# Designing a minibinder for a Chloroflexota DUF2478 protein

The target was a DUF2478 domain-containing protein from Chloroflexota.

Target sequence: MTYHLGHALPLYALTGPRGAGKTTFCRRLIDLARMAGRDVAGVISPAVVEQGARMGFDVEAIRTAERRIFGRAAPAAGLEIALGRWFFSPATLAWGNHILSTSCPCDALIVDEIGPLELLRGEGWTAALDILRAGDYRIALVVVRPELLDAAHATLPIARCFDVQSDHDKNQLLALFTG

Starting binder: MKELTEEEKEELEKAIKEILELEIEIIKLNKKGDIKVQIANIIVTLAYGEDINIEEAKEVIKILKEILEELKSQ

Co-folded model of the target and the binder:
């Protein structure tokens, strides 16, 4: 069931202001942990941007590197939920939750990123909260923006928060994820 | 590559604050499982994870206002 029954979970938060490179650092963690022989799982939401212009939204399964289209600026089969100029896939959202729900057990779990819908209502990436609390991993990292840290501590058993703007914090995370 | 003026930085910060306020207001409404609310949550989360510009922030505000009005009409 879990690696840590009866002990504090090695669940950490990564935070930082907008544009501070949280997702880029998560990719570095994923790459280095894999090179160290770790099974890394979870979901990451890569930016789909060309020359400063957003081209869409994707969801990526970390374990397999499979990417699926979440949103684009044109209607297409499966992109049926219109919001502003964008069209979104309910199936990709369900797929991301499925990927999360089957991520554990793993050596390293990364969830990039959760917001107030998850933390305040238990909706959105619903599978993420369940697996983060269950502790069936050697180490986990959840990305949370600074304004939500109090809610995250109230909702999840976060052992420590690391700041992406701190080289010291990033080096400590790298050591934890590769050790 | 262009450095933002202090006025442009202030305008962007105001937009980001409005996004957060709209997001919280949407969440306070007593609705569950709304797919548009779930998608909006992810859009806002991605906007905070990237170096969002003012035009993208205004676009997000428009989307959130549309969702909020729809929820209020239910």
């Amino acid at each position: 069931m879990t690696y840590h029954l009866g002990h504090a979970l090695p669940l950490y938060a990564l935070t930082g202001p907008r544009g501070a490179g949280k997702t880029t650092f998560c990719r570095r963690l994923i790459d280095l942990a894999r090179m160290a022989g770790r099974d890394v799982a979870g979901v990451i939401s890569p930016a789909v941007v060309e020359q400063g212009a957003r081209m869409g939204f994707d969801v990526e399964a970390i374990r397999t590197a499979e990417r699926r289209i979440f949103g684009r600026a044109a209607p297409a089969a499966g992109l049926e939920i219109a919001l502003g100029r964008w069209f979104f896939s309910p199936a990709t959202l369900a797929w991301g939750n499925h990927i999360l729900s089957t991520s554990c057990p793993c050596d390293a779990l990364i969830v990039d990123e959760i917001g107030p819908l998850e933390l305040l209502r238990g909706e959105g990436w619903t599978a993420a909260l369940d697996i983060l609390r269950a502790g069936d991993y050697r180490i986990a990292l959840v990305v949370v923006r600074p304004e939500l840290l109090d809610a995250a501590h109230a909702t999840l058993p976060i052992a420590r928060c690391f700041d992406v703007q701190s080289d010291h914090d990033k080096n400590q995370l790298l050591a934890l994820f590769t050790g | 590559m262009k450095e933002l003026t202090e006025e442009e930085k202030e305008e962007l910060e105001k937009a980001i604050k409005e996004i957060l306020e709209l997001e919280i207001e949407i969440i306070k409404l007593n609705k569950k499982g709304d797919i548009k609310v779930q998608i909006a949550n992810i859009i806002v989360t991605l906007a905070y994870g990237e170096d969002i510009n003012i035009e993208e922030a205004k676009e997000v505000i428009k989307i959130l206002k549309e969702i909020l009005e729809e929820l209020k009409s239910q």

Nothing was measured in the lab: all structures and outcomes here were computed predictions.

## Round 1: V37Q, A40I, N41D

Binding was assessed for the V37Q, A40I, N41D variant, which was predicted to bind less strongly than its parent, the starting design. All three changes lay in binder helix 2. Q37 still touched target L117, and I40 leaned on target L83, which alanine had only grazed. D41 kept a hydrogen bond to the target's L117 backbone but lost the one to E118, now a neighbor of like charge. No single change could be blamed, and none was kept.

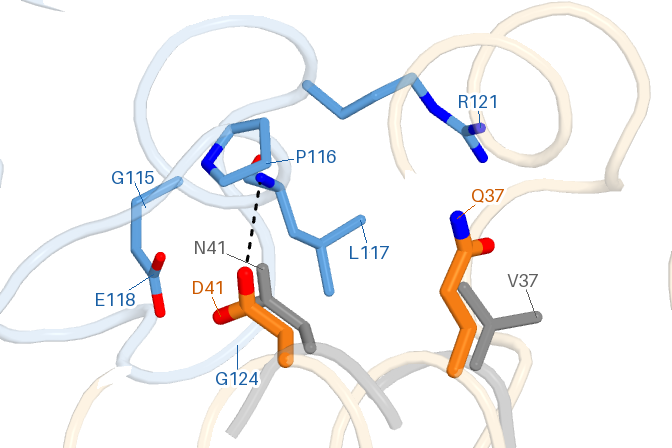
N41D and V37Q near target L117, E118 and R121, with old side chains gray, new ones orange and target residues blue. Dashes in these pictures mark polar contacts in a single prediction; the text follows the consensus of the predictions, so the two can differ.

## Round 2: I43L

Given I43L, the variant was expected to roughly equal the parent in binding. In helix 2, I43 had rested against target F57 and F88, whereas leucine reached only F57. Either hydrophobic side chain seemed acceptable beside these rings. The parent stayed.

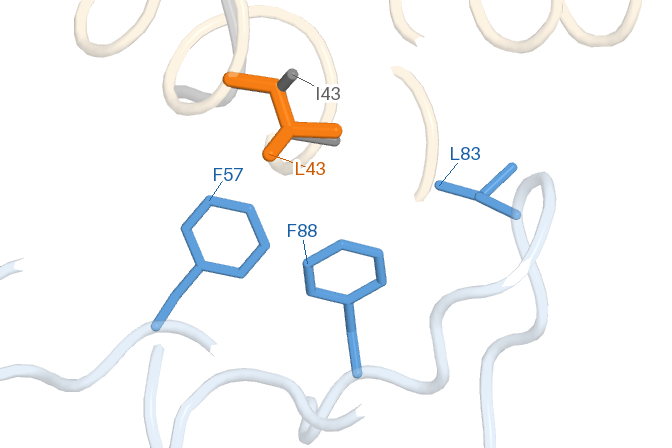
I43L with target F57, L83 and F88.

## Round 3: L46I

For the L46I variant, predicted binding improved. Both residues, in helix 2, lay against target S45 and F57, so the contacts did not explain the gain. Isoleucine, which branches closer to the backbone, may simply have fitted better. This variant became the parent.

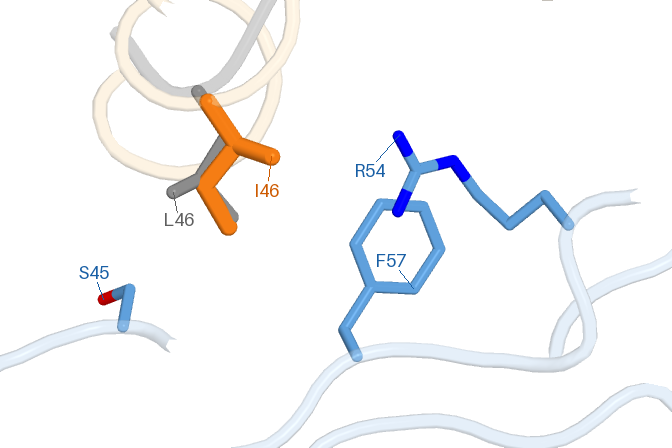
L46I with target S45, R54 and F57.

## Round 4: N30S, Y48R, G49S

With N30S, Y48R and G49S together, the binder was modelled as binding more strongly than the parent. In the loop after helix 1, S30 kept a backbone hydrogen bond to target R121 and traded one with E123 for another with R121.

In helix 2, Y48 had covered target P17, R18, R145 and P146. Arginine retained only R145, despite their like charges, and added a salt bridge to E147. S49 hydrogen-bonded to target E113 and, backbone to backbone, to G19, where glycine had made little contact. The new polar pairings plausibly helped, though the credit could not be divided. All three changes were carried forward.

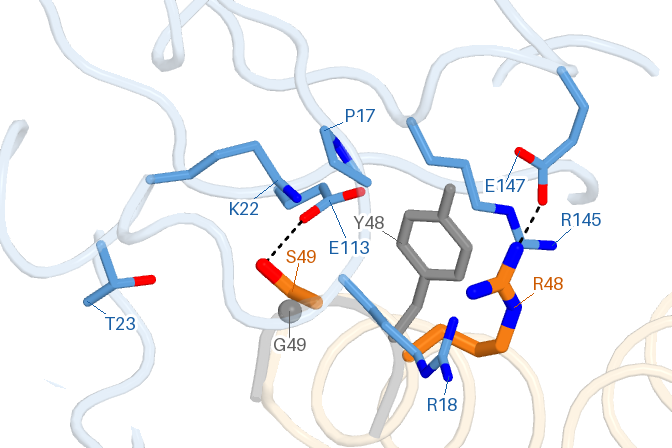
Y48R and G49S with target R18, K22, E113, R145 and E147.

## Round 5: E23D, I39L, R48E

Given E23D, I39L and R48E, the variant was expected to fall far short of the parent in binding. In helix 1, E23 had lain against target P116 and formed a salt bridge with R145. The shorter aspartate lost the bridge and hardly reached P116. E48 paired with R145 instead, giving up the bridge to target E147. L39, in helix 2, kept its hydrophobic partners and added target L93. The rearranged charges were a plausible cause, but were not tested separately here. The changes were discarded.

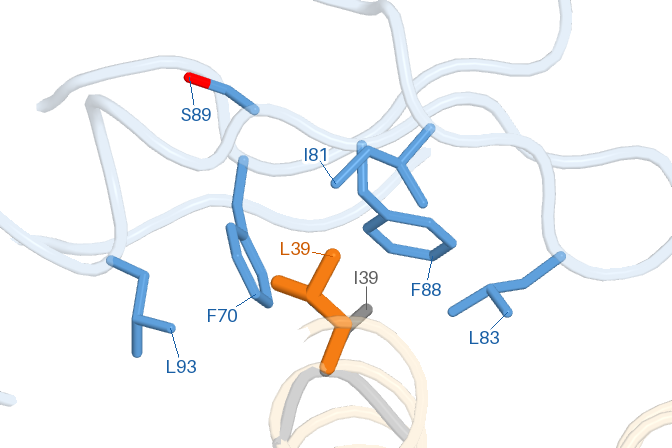
I39L with target F70, I81, L83, F88 and L93.

## Round 6: E23D, S30K, E66K

For the E23D, S30K, E66K variant, predicted binding deteriorated sharply. D23 again missed target R145. K30 lost the hydrogen bonds to target R121 and put a positive charge near that arginine. Position 66, in helix 3, went from brushing target G84 to no stable contact. Suspicion fell on the shared E23D, although S30K could also have contributed. The parent was retained.

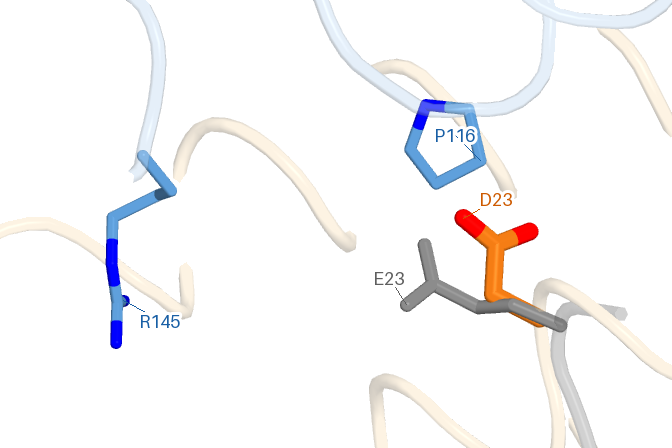
E23D with target P116 and R145.

## Round 7: I16W

The I16W variant was predicted to bind about as strongly as the parent. Tryptophan, like isoleucine, lay against target R18 from helix 1. There was apparently room for a large ring, but no net benefit from it, and I16 stayed.

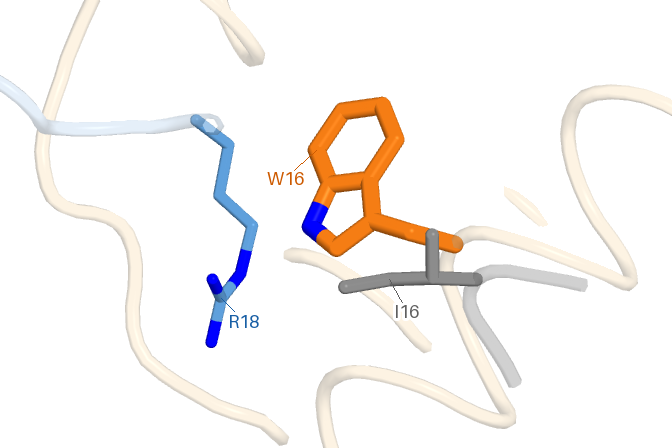
I16W with target R18.

## Round 8: E23K, K31R, K32M

Given E23K, K31R and K32M, the variant was expected to bind far more weakly than the parent. The loop changes preserved their contacts: R31 hydrogen-bonded through the backbone to target R121, and M32 rested on target E123, though without lysine's complementary charge. K23 still reached target P116 but could not pair with the positive R145. That charge reversal was the likeliest culprit, though not isolated. Nothing was kept.

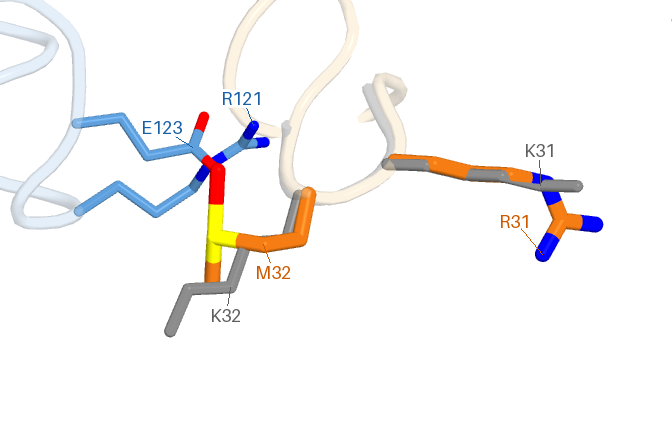
K31R and K32M with target R121 and E123.

## Round 9: E23L

For the E23L variant, predicted binding deteriorated. Leucine kept the contact with target P116 but lost the salt bridge to R145, and new hydrophobic contacts from binder L20 and I24 did not compensate. This single change, together with the aspartate and lysine variants, suggested that position 23 needed both negative charge and glutamate's reach. E23 stayed.

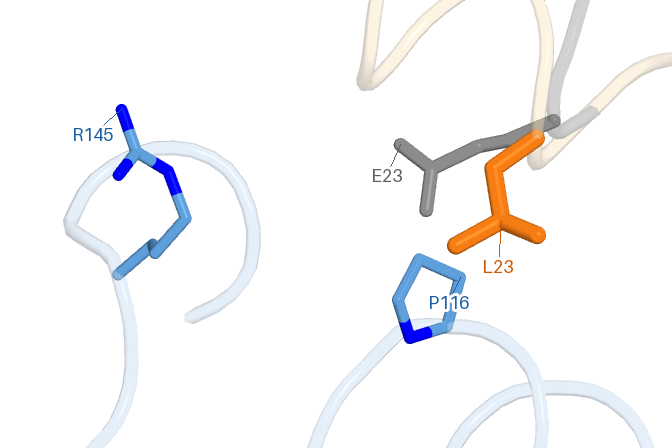
E23L with target P116 and R145.

## Round 10: A47M

The A47M variant was predicted to bind more strongly than the parent. In helix 2, alanine had scarcely reached target R54, while methionine settled against both R54 and F57. Its long, flexible side chain probably filled unused space beside the ring and the arginine's nonpolar stem. Binder I27 also gained contact with target L120, and binder Q38 with target G124. This became the parent.

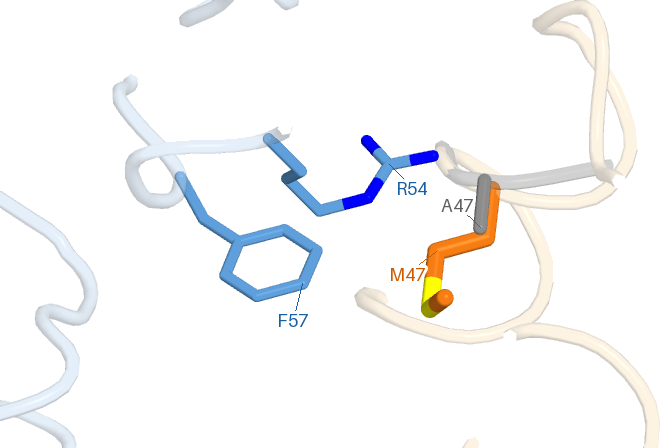
A47M with target R54 and F57.

## Round 11: I39F

Given I39F, the variant was expected to fall short of the parent in binding. I39 had nestled among target F70, I81, L83 and F88. Phenylalanine gained S89, P90 and L93 but lost L83, and binder Q38 came away from target G124. The ring touched more residues, yet its bulk may have disturbed the seating of helix 2. It was dropped.

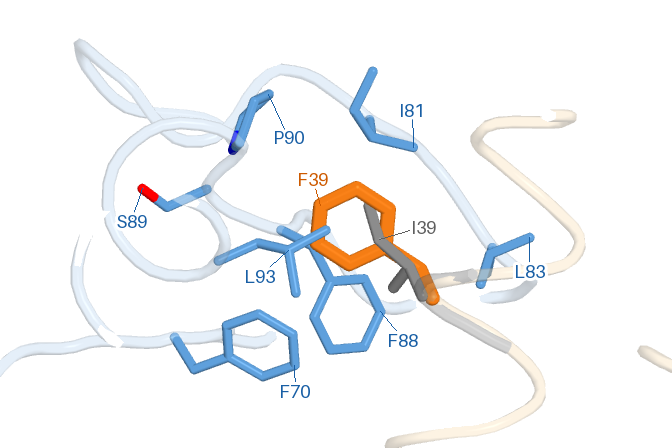
I39F with target F70, I81, L83, F88, P90 and L93.

## Round 12: V37I

For the V37I variant, predicted binding persisted essentially unchanged. Valine had sat against target L117, which isoleucine only skimmed despite its extra carbon. This contact appeared to matter little, and V37 remained.

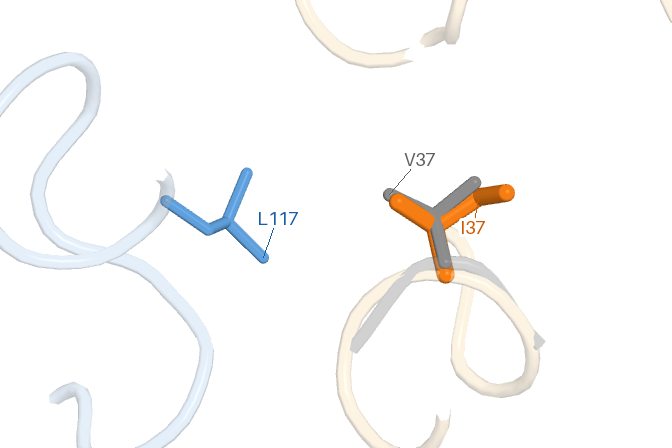
V37I with target L117.

## Round 13: N41D

Tested alone, N41D gave a variant predicted to bind about as strongly as the parent. Aspartate kept the contact and backbone hydrogen bond with target L117, while the hydrogen bond to E118 gave way to a meeting of like charges. That apparent liability cost little, which pointed toward V37Q or A40I in round 1, although the parent had differed then. N41 stayed.

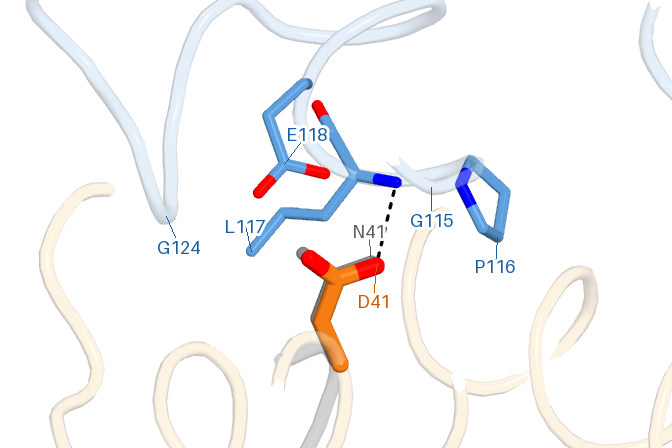
N41D with target P116, L117 and E118.

## Round 14: S49P

Given S49P, the variant was expected to bind less well than the parent. At the end of helix 2, S49 had been hydrogen-bonded to target G19, K22 and E113. Proline lost these bonds and touched R145 instead, while binder E13 and I16 parted from target R18. Lacking both a hydroxyl and a backbone NH, and with a rigid ring, proline probably unsettled this polar site. Serine was retained.

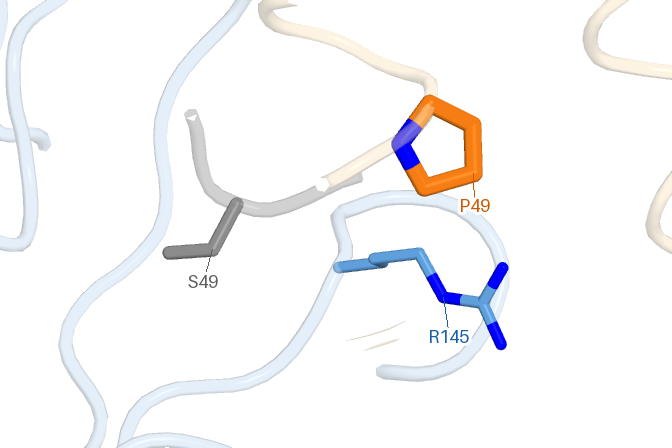
S49P with target R145, the old binder laid onto the new pose.

## Round 15: I16A

For the I16A variant, predicted binding deteriorated. Alanine no longer reached target R18 and merely brushed E147, and the salt bridge from binder E13 to R18 also disappeared. Since tryptophan had been tolerated, position 16 seemed to need enough bulk to support that arginine. The change was discarded.

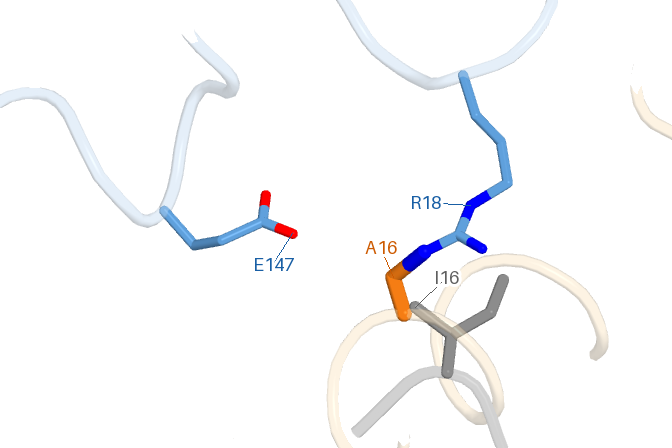
I16A with target R18 and E147.

## Round 16: Q38I, N41D, M47V

The Q38I, N41D, M47V variant was predicted to bind less strongly than the parent. In helix 2, I38 kept target L117 and gained L93, but lost glutamine's hydrogen bond to the G124 backbone. D41 again faced target E118, and the smaller V47 still touched target R54 and F57. Because N41D alone had been neutral, the lost G124 bond or reduced bulk at 47 seemed likelier causes. The parent stayed.

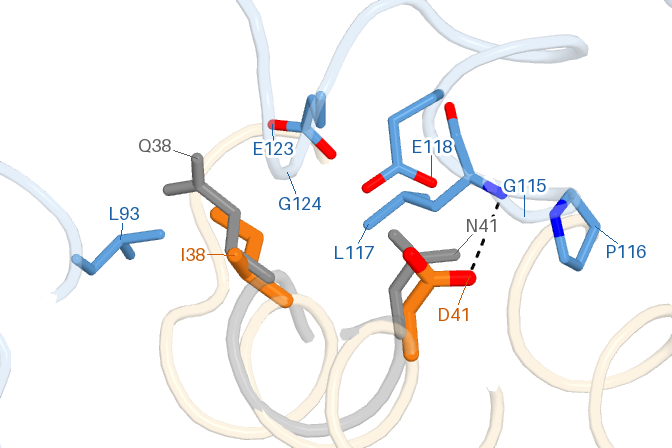
Q38I and N41D with target L93, L117, E118 and G124.

## Round 17: I42T

Given I42T, the variant was expected to roughly equal the parent in binding. In helix 2, I42 had touched target F70, G124 and W125, whereas threonine touched F70 and L93. Its similar branched shape may have let it stand in despite the hydroxyl. The change was not adopted.

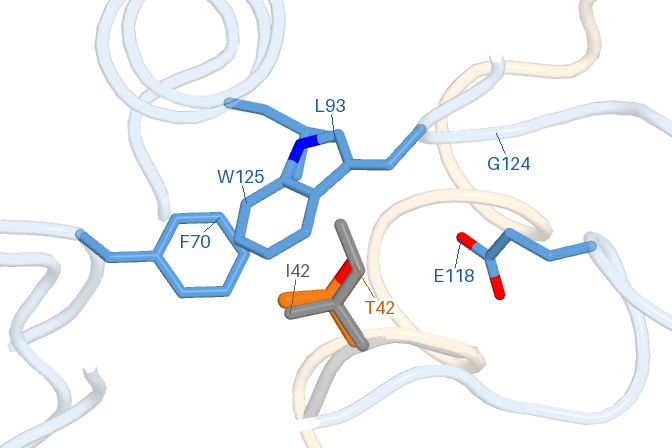
I42T with target F70, L93, G124 and W125.

## The final design

The best design came from round 10 and carried N30S, L46I, A47M, Y48R and G49S. It was predicted to bind far better than the starting design, with a confidently modelled interface.

Final binder: MKELTEEEKEELEKAIKEILELEIEIIKLSKKGDIKVQIANIIVTIMRSEDINIEEAKEVIKILKEILEELKSQ

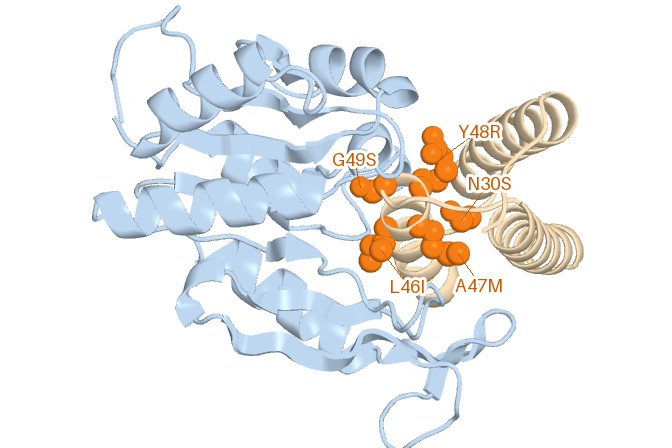
The whole final complex, with the target pale blue, the binder pale orange and side chains that differ from the start as orange spheres.

## What the target wants

The predictions favored a hydrophobic face on binder helix 2, laid across target F57, F70, I81, L83 and F88. Isoleucine suited positions 39 and 46, and methionine outperformed alanine at 47. Positions 37, 42 and 43 accepted isoleucine, threonine and leucine respectively, without gain.

Around this core, the predictions favored well-placed polar partners: glutamate at binder position 23 for target R145, and serine at 49 for target G19, K22 and E113. Binder S30 against target R121, R48 against target E147 and Q38 against target G124 also looked useful, though none was tested alone. Position 16 called for a sizeable hydrophobic side chain against target R18.

The predictions argued against shortening, neutralizing or reversing the charged side chain of E23, and against alanine at 16, phenylalanine at 39 and proline at 49.